Biochemist: The target is the Holliday junction resolvase RusA from Veillonellaceae: MNQPYTFTITGRPITKKNSMRRTKNSLMQSKQYAAYEESALWQLKVRHKENTIDCPVIMTALYYMPNRKSWPDLIGLLQATCDILEKAAILANDRLVVGFGDSRIAGIDKQNPHVDIGIEIVPTDGIAYTLDPYVLKNMRRA

The starting minibinder is: DEDEKEMANAMRNGLKESEKHDVSAADLEEFIKFFKELFKDYDNPEFKEVLKLFEELLERRKSQ

Co-folded model of the target and the binder:
């Protein structure tokens, strides 16, 4: 029925400043994430904006790091990507993400670190596990 | 210095996407303003280089 939405955000994937191991330079980490986030929002914004998704989705994110140094945790990367998709108005609310599919740190791309994001709208006919009232209220019929 | 290069690279990645699409002058001005504030306490030549490229793009879009 529907084609999935796909996006690529270029740049080294970085988490919000939740890393305990980088407290020495916490102001710089905050600025590094702010730069990444603003760039990511910009990259998504310059694509034409026609579809705010307001129904449950599976978001699959495949992260490509530049190297093995400063390896971020996957949960932090997923949180940042969800926040970015909400801020970019691609998702009406990040609560709509009910699964992450095969999301992973998928490899190393030294010259072009990036994340590939796929969004699939979830048919409701087999889903009984979402308990968030906002998600239930926004569900579409299968 | 390396951290500042990463921040400038973030801006550069945004520039690459901007060249592929129609972007309003108003949106460009806000993006540039964000990065000027981010770099206000740094004298960074890579930021200045990327800023110049963005300002050239901004000037082109103002004439549209």
């Amino acid at each position: 029925m529907n084609q999935p939405y796909t996006f690529t955000i270029t740049g080294r994937p970085i988490t919000k400043k939740n890393s305990m191991r980088r407290t020495k330079n916490s102001l710089m980490q905050s600025k590094q994430y702010a730069a990444y986030e603003e760039s990511a929002l910009w990259q998504l914004k310059v694509r034409h904006k026609e579809n705010t998704i307001d129904c449950p989705v599976i978001m699959t994110a495949l992260y490509y790091m530049p190297n093995r140094k400063s390896w971020p945790d996957l949960i932090g990367l997923l949180q940042a990507t969800c926040d970015i998709l909400e801020k970019a108005a691609i998702l009406a609310n990040d609560r709509l993400v009910v699964g992450f599919g095969d999301s992973r740190i998928a490899g190393i791309d030294k010259q072009n670190p990036h994340v590939d994001i796929g969004i699939e709208i979830v048919p409701t006919d087999g889903i009984a596990y979402t308990l968030d009232p906002y998600v239930l209220k926004n569900m579409r019929r299968a | 210095d390396e951290d500042e290069k990463e921040m400038a690279n973030a801006m550069r990645n945004g520039l690459k996407e901007s060249e592929k699409h129609d972007v309003s002058a108003a949106d460009l001005e806000e993006f540039i303003k964000f990065f000027k504030e981010l770099f206000k306490d740094y004298d960074n030549p890579e930021f200045k280089e990327v800023l110049k490229l963005f300002e050239e793009l901004l000037e082109r879009r103002k004439s549209q």

Structural biologist: All structures and binding effects here are computed and would need experimental confirmation.

Biochemist: Binder Glu6 forms a salt bridge with target Arg12. Is E6S a gain, a loss or neutral?

Structural biologist: Neutral, by prediction. Serine only grazes target Arg12 and Gln32, so the bridge seems dispensable. Only improvements are carried into the parent sequence.

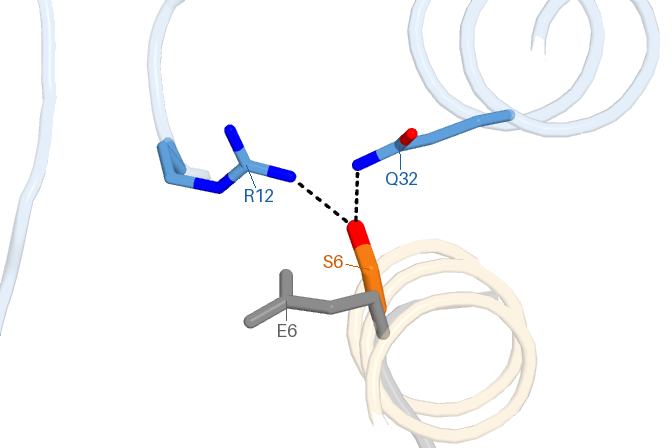
E6S beside target Arg12 and Gln32, with the old side chain gray, the new orange and target residues blue. Each close-up shows one of several predicted models, with close polar atoms joined by dashes; the discussion ignores those that don't recur across predictions.

Biochemist: Binder Ala10 contacts target Ala35 and Ser39, while binder Asp27 touches target Trp42 and pairs with Lys45. If I introduce A10G+D27I, does binding go down?

Structural biologist: Yes, predicted binding drops sharply, with no reliable placement. Glycine may loosen the first helix, and isoleucine cannot form the salt bridge.

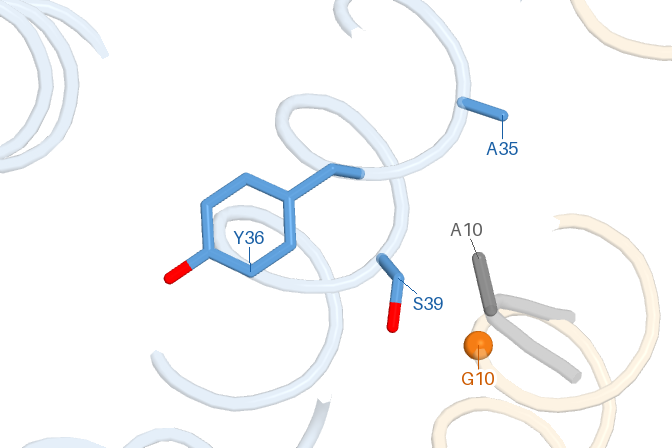
A10G beside target Ala35, Tyr36 and Ser39.

Biochemist: Binder Leu28 and Phe31 rest against target Trp42, with Phe31 also meeting target Glu38 and Ser39. Does L28F+F31M affect binding?

Structural biologist: It seems to: modelled binding weakens greatly, and the pose becomes uncertain. Reshaping both second-helix residues may spoil the fit around the tryptophan.

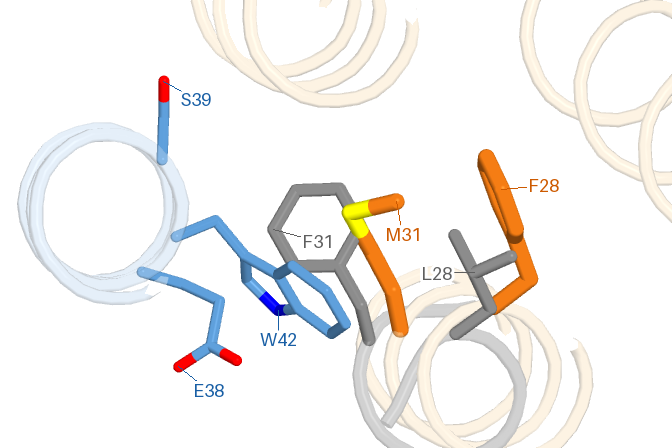
L28F+F31M beside target Glu38, Ser39 and Trp42.

Biochemist: Binder Ala10 sits against target Ala35, and binder Phe34 against target Ala34 and Glu38. Does A10K+F34K make a stronger partner?

Structural biologist: No, a much weaker one is predicted, without a dependable pose. Long, charged lysines probably suit these packing sites poorly, though either could be responsible.

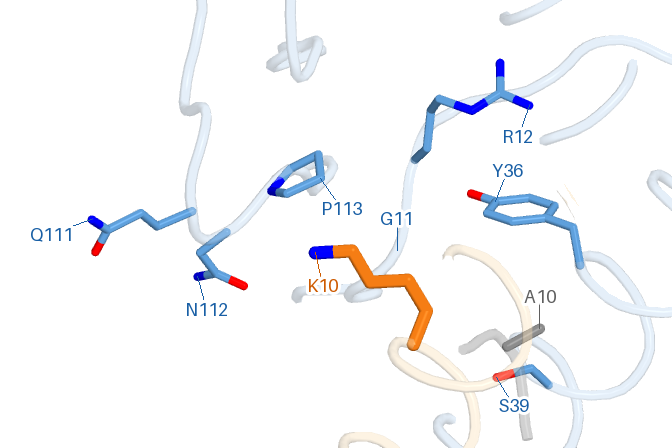
A10K, overlaid on the parent's pose, near target Arg12, Tyr36 and Ser39.

Biochemist: His21, in a binder loop, touches target Val46 and Arg47. Would you expect H21N to help?

Structural biologist: No, it should hinder engagement. Asparagine retains Val46 but loses Arg47, which may matter in this parent, despite a new backbone hydrogen bond between binder Asp3 and target Gln32.

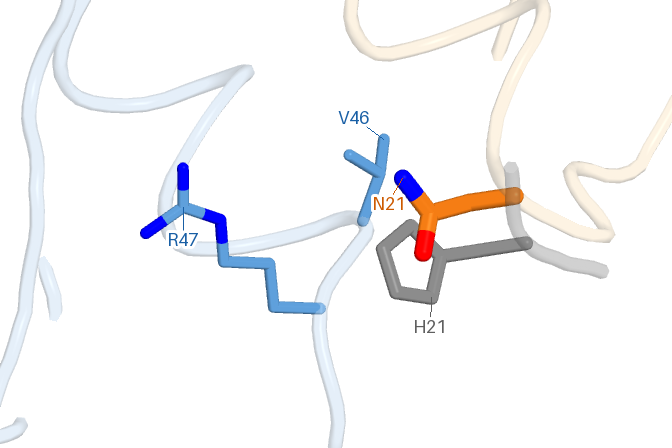
H21N beside target Val46 and Arg47.

Biochemist: Binder Met7 nestles among target Met28, Lys31, Gln32 and Ala35, and binder Phe31 adjoins target Trp42. What does M7R+F31P do to affinity?

Structural biologist: It lowers predicted affinity severely, leaving no credible arrangement. Proline may disrupt the second helix, while arginine could bring positive charge near target Lys31.

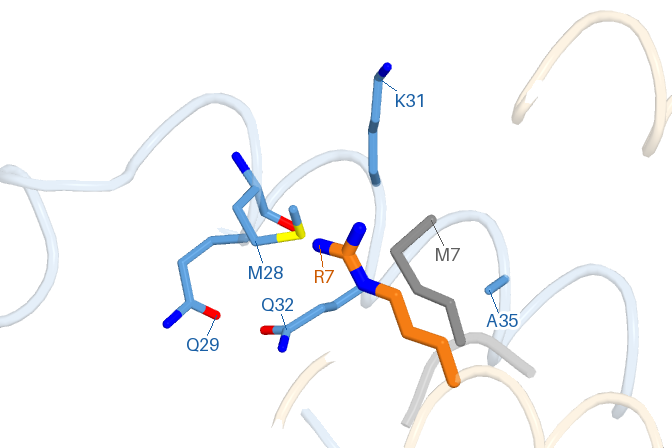
M7R, overlaid on the parent's pose, near target Met28, Lys31, Gln32 and Ala35.

Biochemist: Binder Val23 touches target Trp42 and Val46, and binder Phe34 covers target Ala34 and Glu38. How would you label V23Y+F34L?

Structural biologist: A large predicted loss, with the pose unresolved. Tyrosine may crowd the loop, or leucine may cover too little surface.

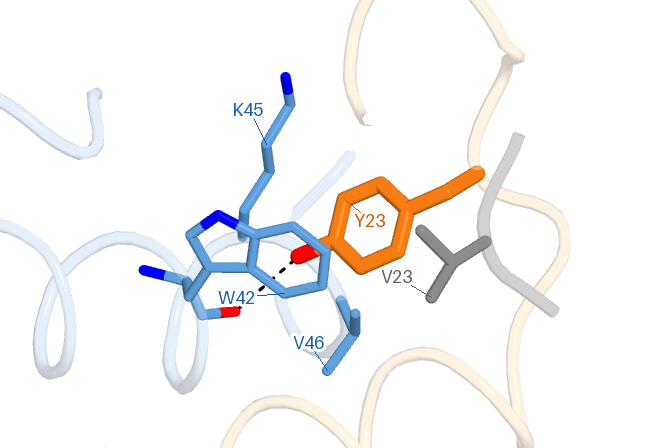
V23Y beside target Trp42, Lys45 and Val46.

Biochemist: Binder Asp3 touches target Met28 and hydrogen-bonds to Gln32, while binder Asn13 meets target Thr10. Does binding fall with D3G+N13L?

Structural biologist: No, predicted binding rises, and this becomes the parent sequence. Glycine only brushes Met28 and Gln32, while leucine stays against Thr10. Leucine may suit threonine's methyl group, but neither substitution can be credited alone.

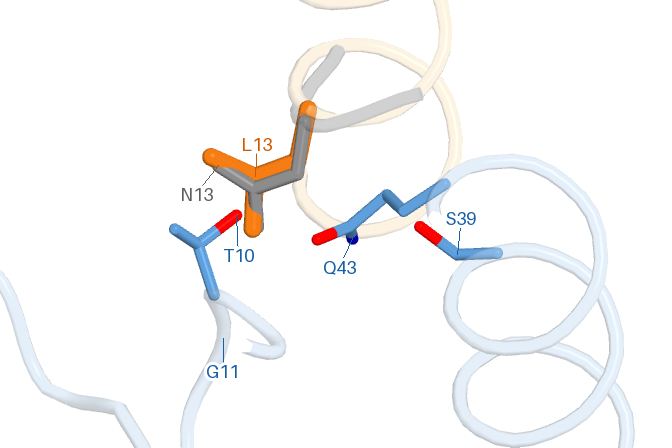
N13L beside target Thr10, Gly11, Ser39 and Gln43.

Biochemist: Binder Phe31 lies against target Glu38, Ser39 and Trp42. Tell me whether F31H affects binding.

Structural biologist: It seems to: computed binding improves, so F31H joins the parent sequence. Histidine keeps contact with Glu38 and Trp42 and adds a hydrogen bond to Glu38. A polar ring probably suits a site bordered by both an acid and an aromatic group.

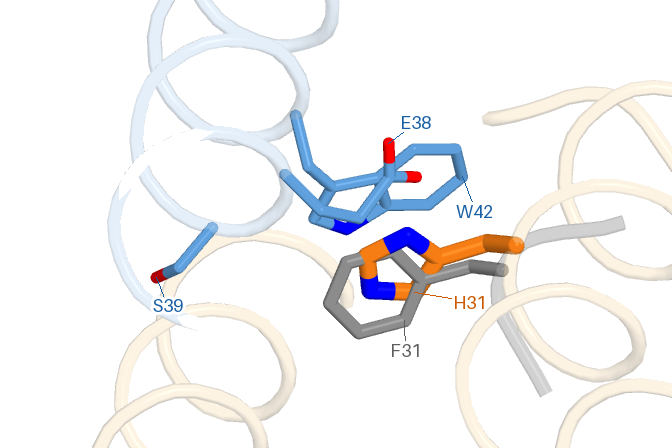
F31H beside target Glu38, Ser39 and Trp42.

Biochemist: Binder Phe35 contacts target Ala35 and Glu38. Could you check whether F35W gives a stronger partner?

Structural biologist: An equivalent one is predicted. Tryptophan keeps both contacts, and binder Phe34 now reaches target Ala35. The larger ring apparently fits without adding much.

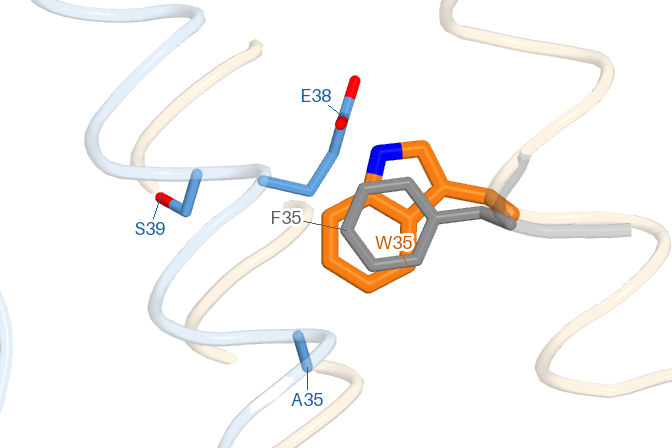
F35W beside target Ala35, Glu38 and Ser39.

Biochemist: Would E6R help, given that binder Glu6 pairs with target Arg12?

Structural biologist: No, modelled engagement seems unaffected. Arginine lies against Arg12 despite their like charges and hydrogen-bonds to target Gln32. As with serine, the salt bridge looks optional.

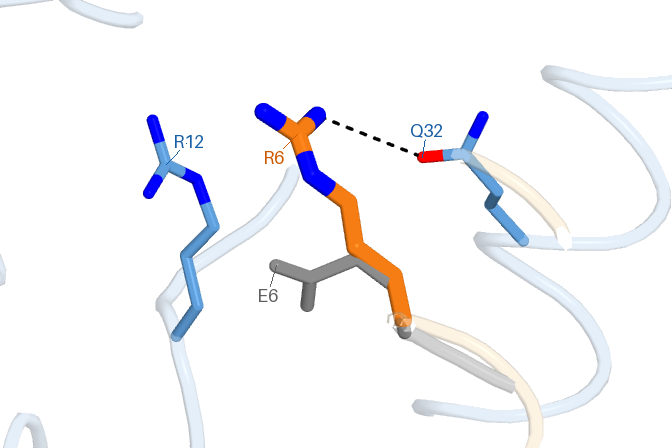
E6R beside target Arg12 and Gln32.

Biochemist: Binder Ser18 hydrogen-bonds to target Trp42, and binder His21 meets target Val46 and Arg47. What does S18N+H21I do to affinity?

Structural biologist: It lowers expected affinity greatly, and no trustworthy pose emerges. Asparagine may be too long for serine's hydrogen bond, or branched isoleucine may strain the loop.

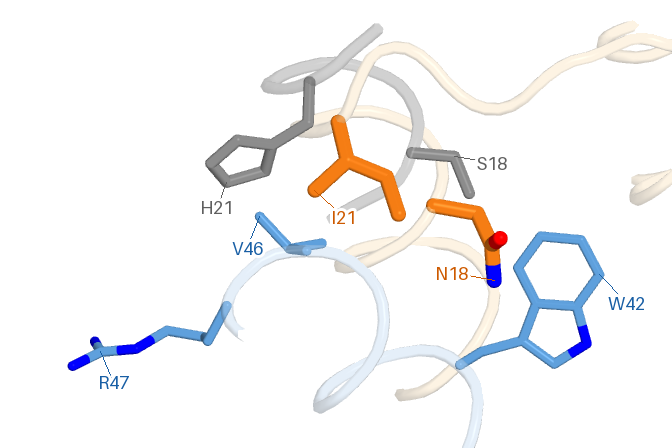
S18N+H21I beside target Trp42, Val46 and Arg47.

Biochemist: Binder Leu28 touches target Trp42, and binder Phe35 touches target Ala35 and Glu38. Is L28M+F35W a gain, a loss or neutral?

Structural biologist: Neutral, as modelled. Methionine only skims Trp42, while the new tryptophan retains phenylalanine's contacts. Some looser packing at binder position 28 seems tolerable.

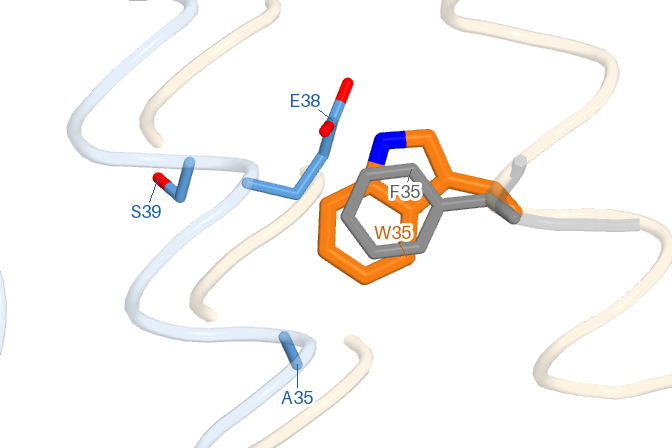
F35W beside target Ala35, Glu38 and Ser39.

Biochemist: Binder Ala8 and Pro45, in the first and third helices, make no consistent target contact. Does A8V+P45Q reduce binding?

Structural biologist: No, predicted binding holds steady. Binder Ser18 gains packing against target Trp42, but both new residues remain off the interface, which probably explains the tolerance.

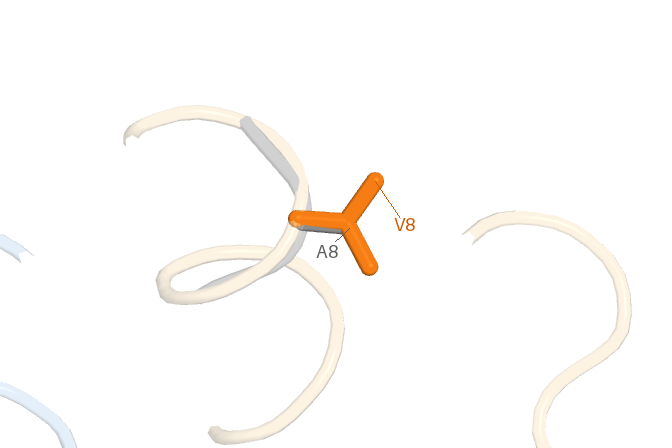
A8V, with no target residue close enough to draw.

Biochemist: Binder Glu17 touches target Gln43 and forms a salt bridge with Arg47. Does E17F affect binding?

Structural biologist: It seems to: predicted binding weakens greatly. Phenylalanine contacts target Gln43, Val46 and Arg47, but the bridge disappears and binder His21 loses Arg47. The bulky ring may fit awkwardly here.

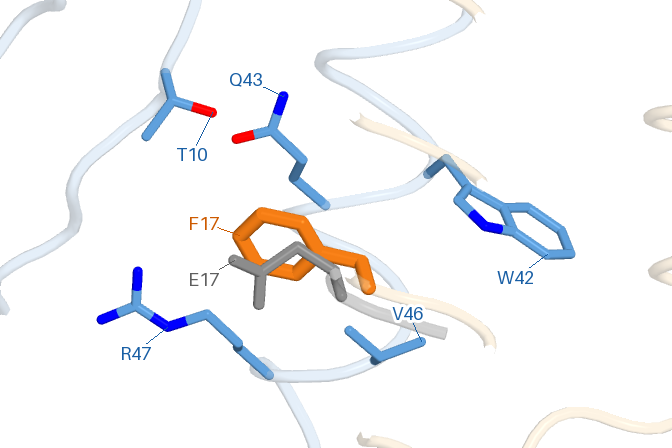
E17F beside target Gln43, Val46 and Arg47.

Biochemist: Binder Glu19, unlike Glu17 with its Gln43 and Arg47 partners on the target, makes no lasting contact. Does E17L+E19Q give a stronger partner?

Structural biologist: No, an equivalent one by prediction. Leucine contacts target Gln43 and Val46. Binder Glu6 gains a hydrogen bond to target Gln32, and binder Leu13 reaches target Gln43, while binder Ala10 loses its backbone bond to target Ser39. The salt bridge and binder His21's contact with target Arg47 vanish here too, so those losses alone don't explain the phenylalanine result.

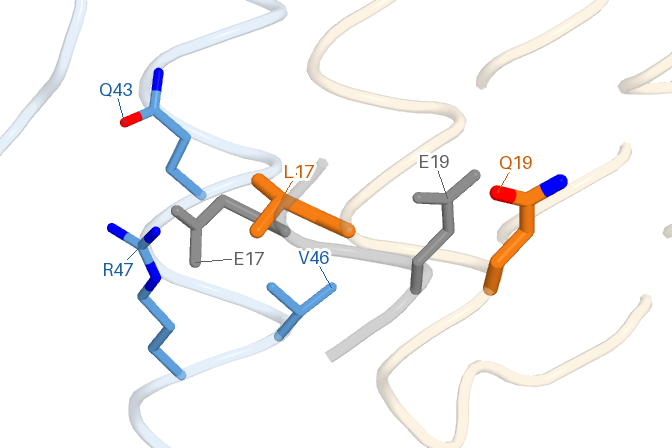
E17L+E19Q beside target Gln43, Val46 and Arg47.

Biochemist: Binder His21 still touches target Val46 and Arg47. Would H21N help in the present parent sequence?

Structural biologist: No, predicted engagement is about the same. Asparagine keeps only Val46, and binder Glu17 loses its bridge to target Arg47. The contacts don't explain why this substitution hurts only the earlier parent.

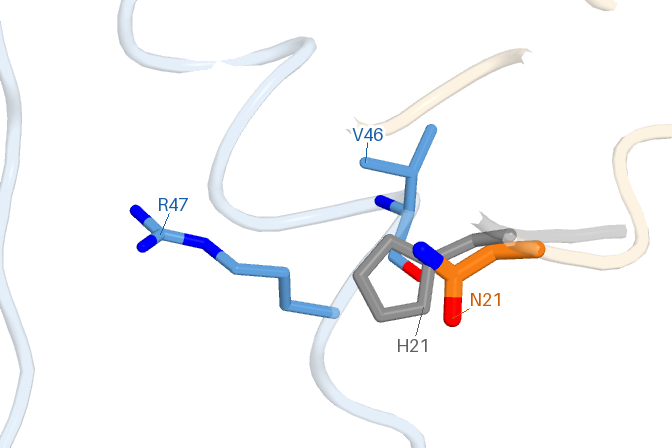
H21N beside target Val46 and Arg47.

Biochemist: What does H21N+L53E do to affinity, changing that same histidine and binder Leu53, which makes no regular target contact?

Structural biologist: It lowers computed affinity. Asparagine again touches target Val46, and glutamate stays off the interface. Since H21N alone is neutral here, L53E is implicated, perhaps because its charge unsettles the packing of the binder's third helix.

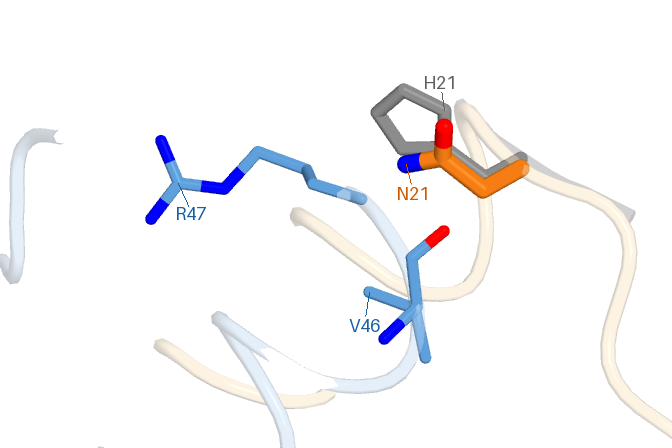
H21N beside target Val46 and Arg47.

Biochemist: Which design is best overall?

Structural biologist: D3G+N13L+F31H, predicted to be far better than the start, with a confidently modelled interface: DEGEKEMANAMRLGLKESEKHDVSAADLEEHIKFFKELFKDYDNPEFKEVLKLFEELLERRKSQ

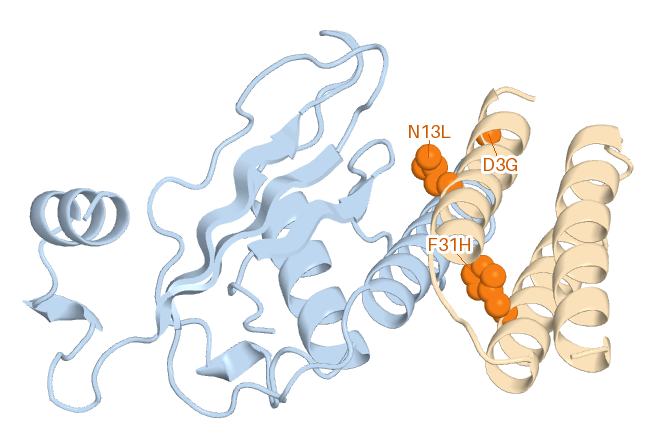
The final complex, with the target pale blue, the binder pale orange and side chains differing from the start as orange spheres.

Biochemist: What does this target want from a binder?

Structural biologist: The predictions favor close packing along the target helix bearing Ala35, Glu38 and Trp42. Around target Trp42, they favor keeping the binder's small Gly14 and Ser18, aliphatic Val23 and Leu28, and acidic Asp27, which pairs with target Lys45. At binder position 31 they prefer histidine, a ring that also hydrogen-bonds to target Glu38. The binder's Met7, small Ala10, aromatic Phe34 and Phe35, Leu38 and Tyr42 extend the packing, and its Leu13 is favored together with Gly3.

Binder position 6 tolerates either charge, and position 35 accepts tryptophan. The predictions argue against phenylalanine at binder position 17 and probably against glutamate at 53. With less certainty, since the substitutions come in pairs, they also discourage glycine at 10, proline at 31, positive charges at 7, 10 or 34, and extra bulk at 18, 23 or 28.